The target, a DUF4286 family protein, had this sequence: MIIYNETYVVEASAEAEWLQWMRQEHIPAAMATGYFNSHKILEVVDSPNEGVTYCIQYLTDDMTKYYLFRDRHVHHLHTRHHQQFENRYVLFNSIMKTLN

The starting binder was a nanobody (VHH): QVQLQESGGGLVQPGGSLRLSCAASGFISGIAASSWVRQAPGEGREWVSFILTSSGSTYYADSVKGRFTIARDNVKNTLYLLMDSLKSDDTAVYYCAKLYQLSENRTGYYWGQGTQVTVSS

Predicted starting complex, target first:
């Protein structure tokens, strides 16, 4: 299983607005591309970081689908998010493979 | 049970136009996005366009930008795809698909039966 993980550290004052945007706009747009089978929204609890930390994980069984998603959609999605939340977040991403 | 019914497909010459419709019936809840997906013979599915339920924001695949327009009528619960400047490469079965999110970590699709679009000289 392939997991595309986006870790967002969000300014606390923006958290409610950000979570609503993610649920209503960003995640539906990523899922509507058809390259992922499912997603998870995780809050990182007991975090030493400033702000609030969330992980959005998108799951696919095919690395080729991730490459197509990356090449066709990531720039547009991240640009829309940045226009909405400039200076109120930091984003890290990674691509992972399950070993079990 | 949600049912999606596409219509408006057919045979058209290159440069021509068609309007596809997708009527939804039955109980509809939790729809996050509405999409048009096409599949040519022997090929994988291609997401052509989608519209987000909350904002009405639209996406178009590069292959159709400037030629296709997605629209919705929320009163009639109908999704449209206006296709202009059609090319032979647009020949496919076109499906209406609606993305639902029933709980925080559940996502799935309702699919229509498909309508054939054939662009032939």
């Amino acid at each position: 299983m392939i997991i595309y993980n986006e870790t967002y550290v969000v300014e606390a004052s923006a958290e409610a607005e950000w979570l609503q945007w993610m649920r209503q706009e960003h995640i539906p747009a990523a899922m509507a591309t058809g390259y992922f089978n499912s997603h998870k929204i995780l809050e990182v609890v007991d975090s030493p970081n400033e702000g609030v930390t969330y992980c959005i994980q998108y799951l696919t069984d095919d690395m080729t689908k991730y490459y197509l998603f990356r090449d066709r959609h990531v720039h547009h999605l991240h640009t829309r998010h940045h226009q909405q939340f400039e200076n109120r977040y930091v984003l890290f991403n990674s691509i992972m493979k399950t070993l079990n | 049970q949600v049912q999606l019914q596409e219509s408006g497909g057919g045979l058209v010459q290159p440069g021509g136009s068609l309007r596809l419709s997708c009527a939804a019936s039955g109980f509809i809840s939790g729809i996050a996005a509405s999409s048009w997906v096409r599949q040519a013979p022997g090929e994988g599915r291609e997401w052509v366009s989608f519209i987000l339920t909350s904002s009405g924001s639209t996406y178009y695949a590069d292959s159709v930008k400037g030629r296709f327009t997605i629209a919705r009528d929320n009163v009639k619960n109908t999704l449209y795809l206006l296709m202009d400047s059609l090319k032979s490469d647009d020949t496919a079965v076109y499906y209406c698909a609606k993305l639902y999110q029933l709980s925080e970590n559940r996502t799935g699709y309702y699919w229509g039966q498909g309508t054939q679009v054939t662009v032939s000289s």

Residues are numbered sequentially along each chain, not by an antibody scheme. Every structure and binding outcome here was computed, with no affinity measurement behind it.

The site spanned target helices, a short loop and a strand. The binder's CDR2 lay against the helical residues from Q24 to T33 and reached H73 and R80. Its CDR3 covered target M31 and extended to R23 and the strand residue H39. Each design was compared with the reference, the best sequence so far, beginning with the starting binder.

The first design was E104H+N105M, in CDR3. E104 had formed a salt bridge with target R23 and a backbone hydrogen bond to H39, while N105 had grazed target H39 and K40. Predicted binding was weaker. The binder could not be placed reliably; losing the charge pair was a plausible cause, though neither substitution was isolated.

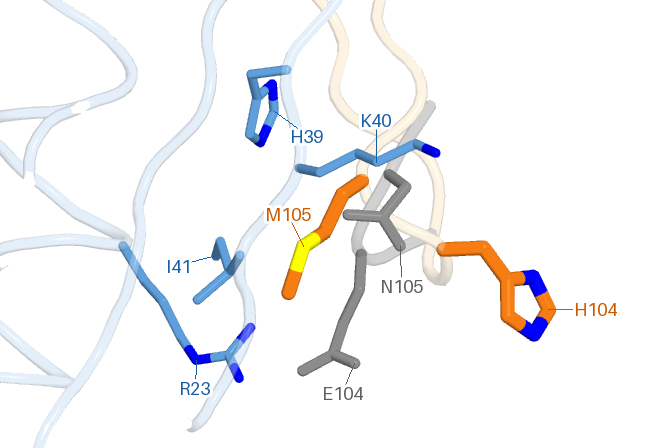
E104H+N105M laid onto the earlier pose, with old side chains gray, new ones orange, and target R23, H39, K40 and I41 blue. The close-ups each come from a single predicted structure, whose polar contacts are dashed; only those that persist from model to model count as bonds in the text.

S54G+Y109H changed a CDR2 serine that had hydrogen-bonded to target Q24 and a CDR3 tyrosine that had bonded to the backbone of target M31. Predicted affinity fell. No dependable model of the complex emerged, and the loss of either bond might have contributed.

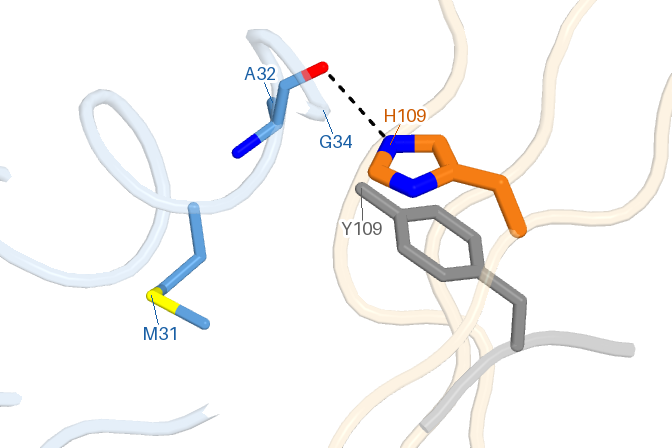
Y109H beside target M31, A32 and G34.

R106E reversed the charge of a CDR3 residue that had no lasting contact with the target. The substitution was computed to be unfavorable. The binding geometry became uncertain, and the contacts did not explain why.

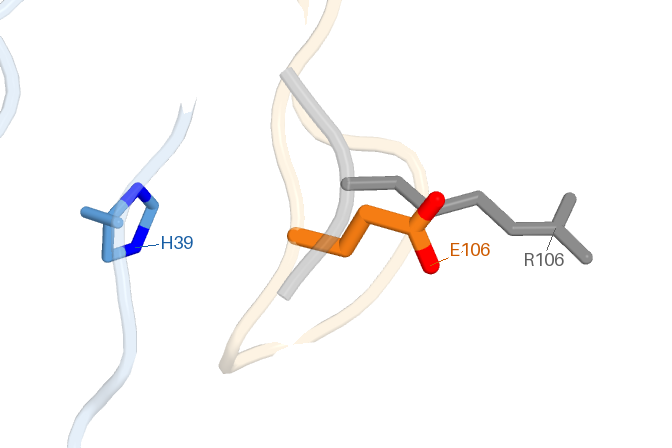
R106E with target H39.

A32L+Q101K enlarged a CDR1 alanine resting on target P28 and replaced a CDR3 glutamine that had brushed target H39. Predicted binding was essentially unchanged, so the starting binder remained the reference. L32 still met the proline, K101 found no stable partner, and binder Y59 added packing against target R80 without evident benefit.

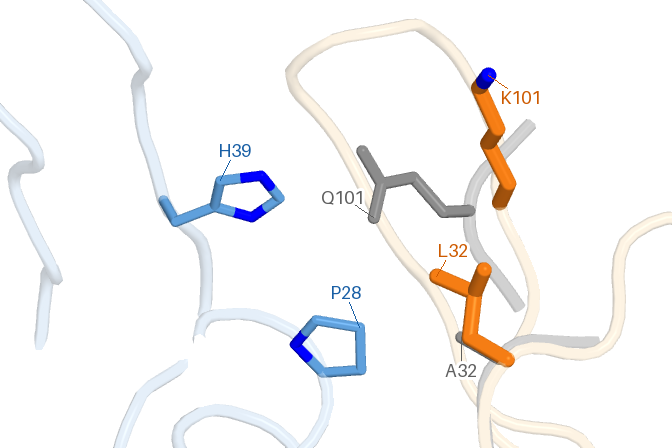
A32L+Q101K with target P28 and H39.

Y59R replaced a CDR2 tyrosine that had leaned on target H73. Predicted affinity rose, and this design became the reference. R59 hydrogen-bonded to target H73 and the R72 backbone and lay against H76. A long, flexible hydrogen-bond donor probably suited this polar helix better than a ring. Meanwhile, framework W47 traded its contacts with target A32 and G34 for H73.

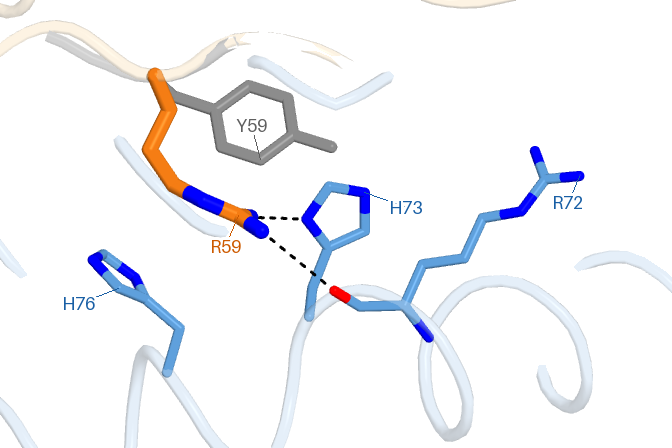
Y59R with target R72, H73 and H76.

R59Y+E104A exchanged that arginine, with its helix contacts, for the original tyrosine and shortened the glutamate that had engaged target R23 and H39. The design was predicted to bind far worse. It had no reliable placement, perhaps because two separate polar anchors were removed together.

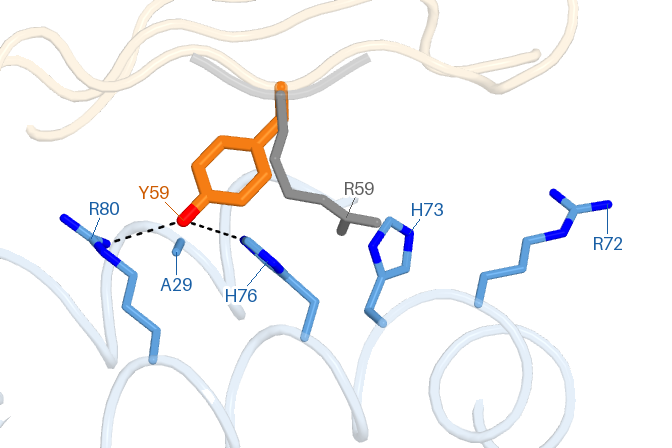
R59Y with target A29, R72, H73, H76 and R80.

A32V+L99I altered binder A32, which had touched target P28, and CDR3 L99, which had touched target P28 and M31. The predicted effect was positive, and both substitutions were carried forward. V32 stayed on the proline, while I99 covered target M31 and A32. Binder A33 and S35 gained packing on target P28 and A32, respectively, suggesting that the two β-branched residues together seated the binder more snugly on this nonpolar patch.

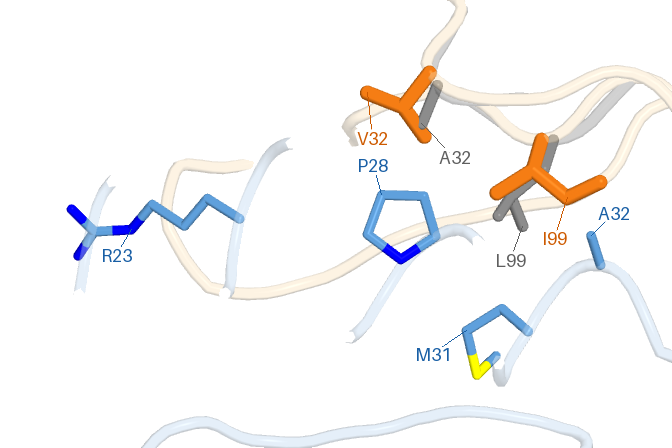
A32V+L99I with target R23, P28, M31 and A32.

A33K+S35W enlarged those two CDR1 neighbors. A33 had rested on target P28, and S35 had both packed against target A32 and hydrogen-bonded to its backbone. Predicted affinity fell sharply. The complex could not be modelled with confidence; most likely there was too little room against the helix for one or both large side chains.

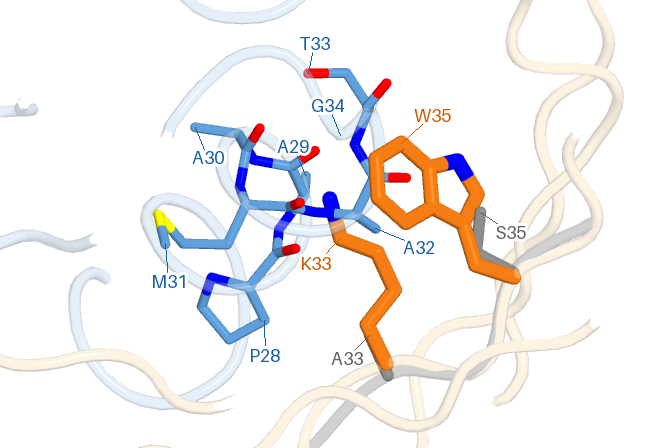
A33K+S35W laid onto the earlier pose, with target residues P28 through G34.

T107S removed a methyl group from a CDR3 threonine that had packed against target H39 and hydrogen-bonded to it. Predicted affinity held about level, and the reference stood. Serine kept the bond and gave up the packing, so the methyl apparently contributed little.

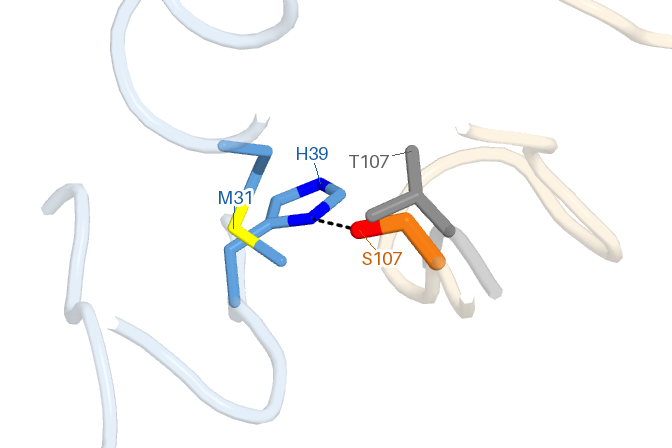
T107S with target M31 and H39.

F50M+N105Y replaced a CDR2 ring lying over target A29 and A32, along with an asparagine that by then hydrogen-bonded to target R23, made a backbone bond to H39 and touched I41. The pair was computed to be unfavorable. M50 retained both alanine contacts and Y105 kept those with H39 and I41, but target R23 lost its bond from position 105 and its backbone bond with binder E104. A looser hold on R23 may have been responsible, though the methionine could have shared the cost.

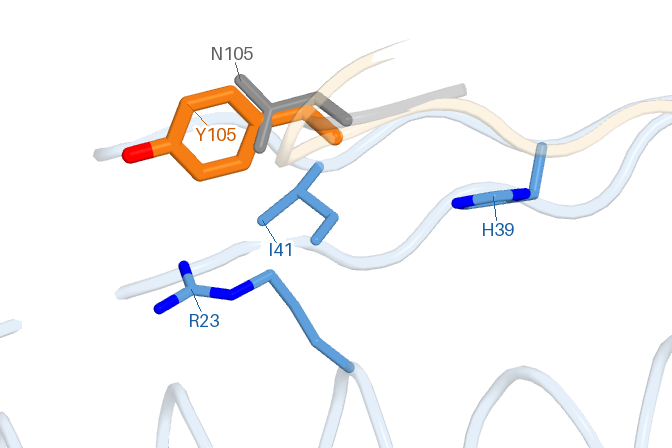
N105Y with target R23, H39 and I41.

I99A+T107Y shrank the residue covering target M31 and A32 and put a ring in place of the threonine at target H39. Predicted binding was much weaker. With no trustworthy structure to inspect, a cavity at binder position 99 and crowding at 107 were both possible explanations.

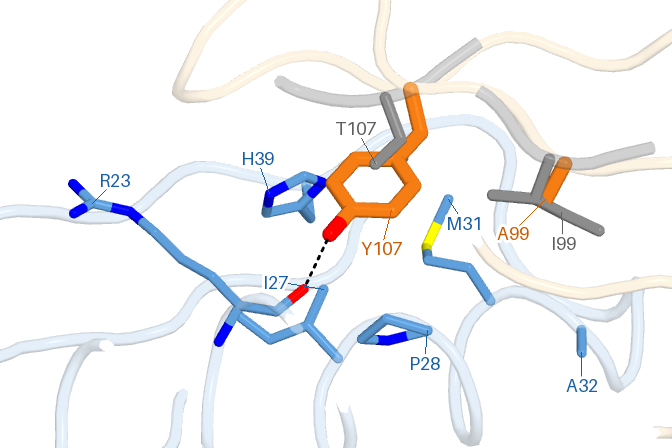
I99A+T107Y with target R23, I27, P28, M31, A32 and H39.

E104Y changed only the glutamate that had held target R23 through a salt bridge, packing and a backbone hydrogen bond. The predicted effect was negative. Tyrosine preserved just the packing, and binder N105 lost its bonds to target R23 and H39. The acid thus seemed both to pair with the arginine and to position its neighbor, consistent with the earlier designs carrying histidine or alanine here.

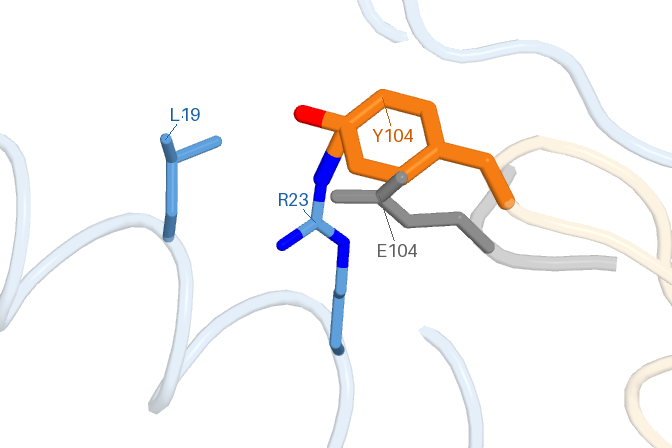
E104Y with target L19 and R23.

T107S+Y109L revisited the threonine at target H39 and replaced the tyrosine that had packed against target M31 and bonded to the M31 and F36 backbones. This design was predicted to bind better and became the reference. L109 only skimmed the target, but binder S107 and N105 formed backbone-to-backbone hydrogen bonds with target H39 and I41, respectively. Binder R106 reached target K40 and framework R45 bonded to target Y35, although some CDR2 contacts were lost. Since T107S alone had been neutral, Y109L, by itself or with the serine, probably let CDR3 settle along the strand.

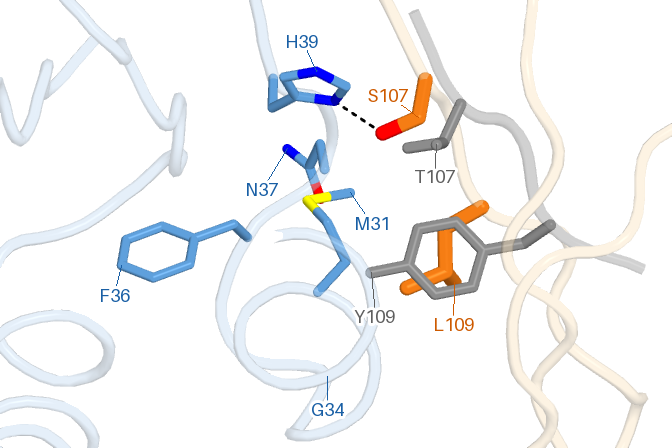
T107S+Y109L with target M31, G34, F36, N37 and H39.

R106E+G108R changed the arginine now lying against target K40 and a CDR3 glycine at the fringe of target M31, N37 and S38. Predicted binding was stronger, and both substitutions were kept. E106 formed a salt bridge with K40, while R108 remained marginal. Binder L109 gained packing on target G34 and a backbone-to-backbone bond with N37. R106E alone had been computed to be unfavorable in the starting binder, so the acid may have helped only once the loop lay beside the lysine. A contribution from R108 could not be excluded.

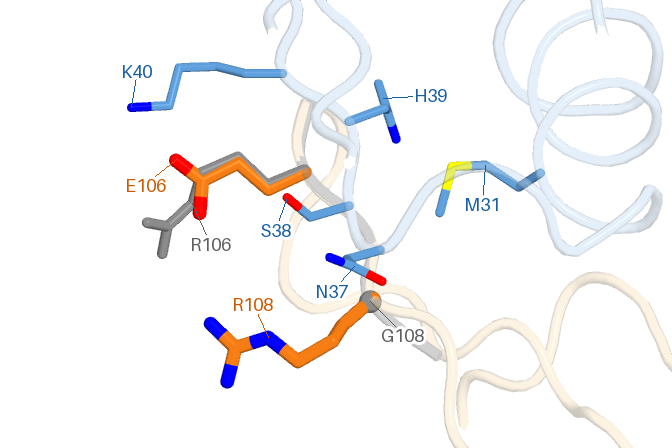
R106E+G108R with target M31, N37, S38, H39 and K40.

S55N lengthened a CDR2 residue that had hydrogen-bonded to target E25. The predicted effect was neutral, and serine was retained. Asparagine bonded to the same glutamate and appeared to be an equivalent partner, even though binder S54 gained a bond to the target Q24 backbone.

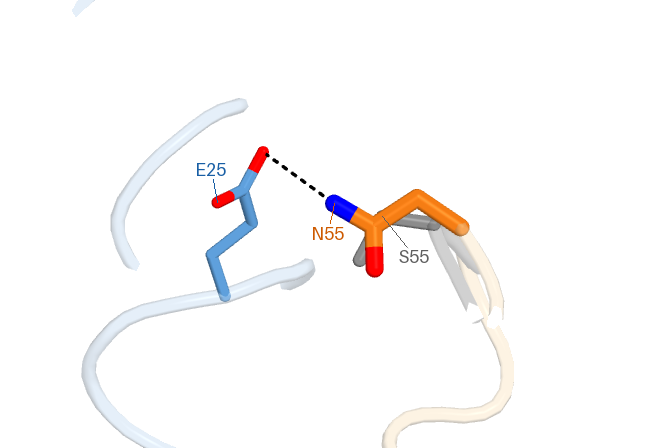
S55N with target E25.

F50V+I99L replaced the ring over target A29 and A32 and the isoleucine over target M31 and A32. Predicted affinity fell steeply. V50 reached only target A32, and L99 shifted to target P28 and M31. Binder V32 and A33 lost contact with P28, as did binder L52 with A29. Packing along the helix had apparently loosened, though neither substitution could be blamed alone.

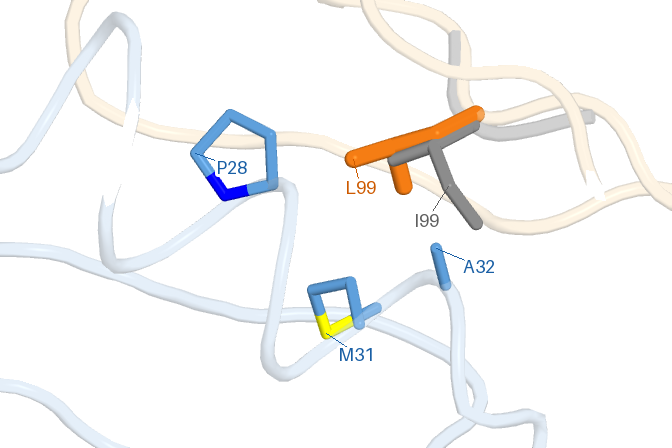
I99L with target P28, M31 and A32.

The best design overall carried A32V+Y59R+L99I+R106E+T107S+G108R+Y109L. It had a confidently modelled interface and was predicted to bind far better than the starting binder.

Its sequence was: QVQLQESGGGLVQPGGSLRLSCAASGFISGIVASSWVRQAPGEGREWVSFILTSSGSTRYADSVKGRFTIARDNVKNTLYLLMDSLKSDDTAVYYCAKIYQLSENESRLYWGQGTQVTVSS

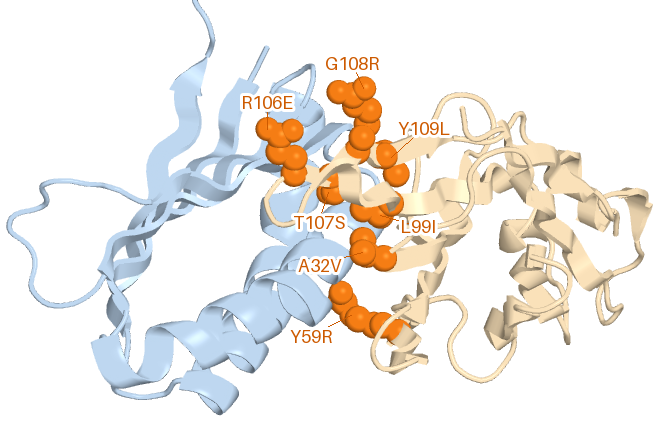
The final complex, with the target pale blue, the binder pale orange and the side chains that differ from the start as orange spheres.

The predictions favored a closely fitted nonpolar center over target P28, A29, M31 and A32, supplied by binder V32, F50, L52 and I99, with small residues at 33 and 35. Around it, they favored complementary polar groups: glutamate at 104 and asparagine at 105 for target R23, arginine at 59 for the target helix at H73, and serine or asparagine at 55 for target E25. Along the target strand, they favored CDR3 backbone pairing with N37, H39 and I41, seen with serine at 107 and leucine at 109. In that setting they also favored an acid at 106 facing target K40, accompanied by R108. They argued against removing the acid at 104 and, on the evidence of paired substitutions, against shrinking binder positions 50 or 99 or adding bulk at 33, 35 or 107.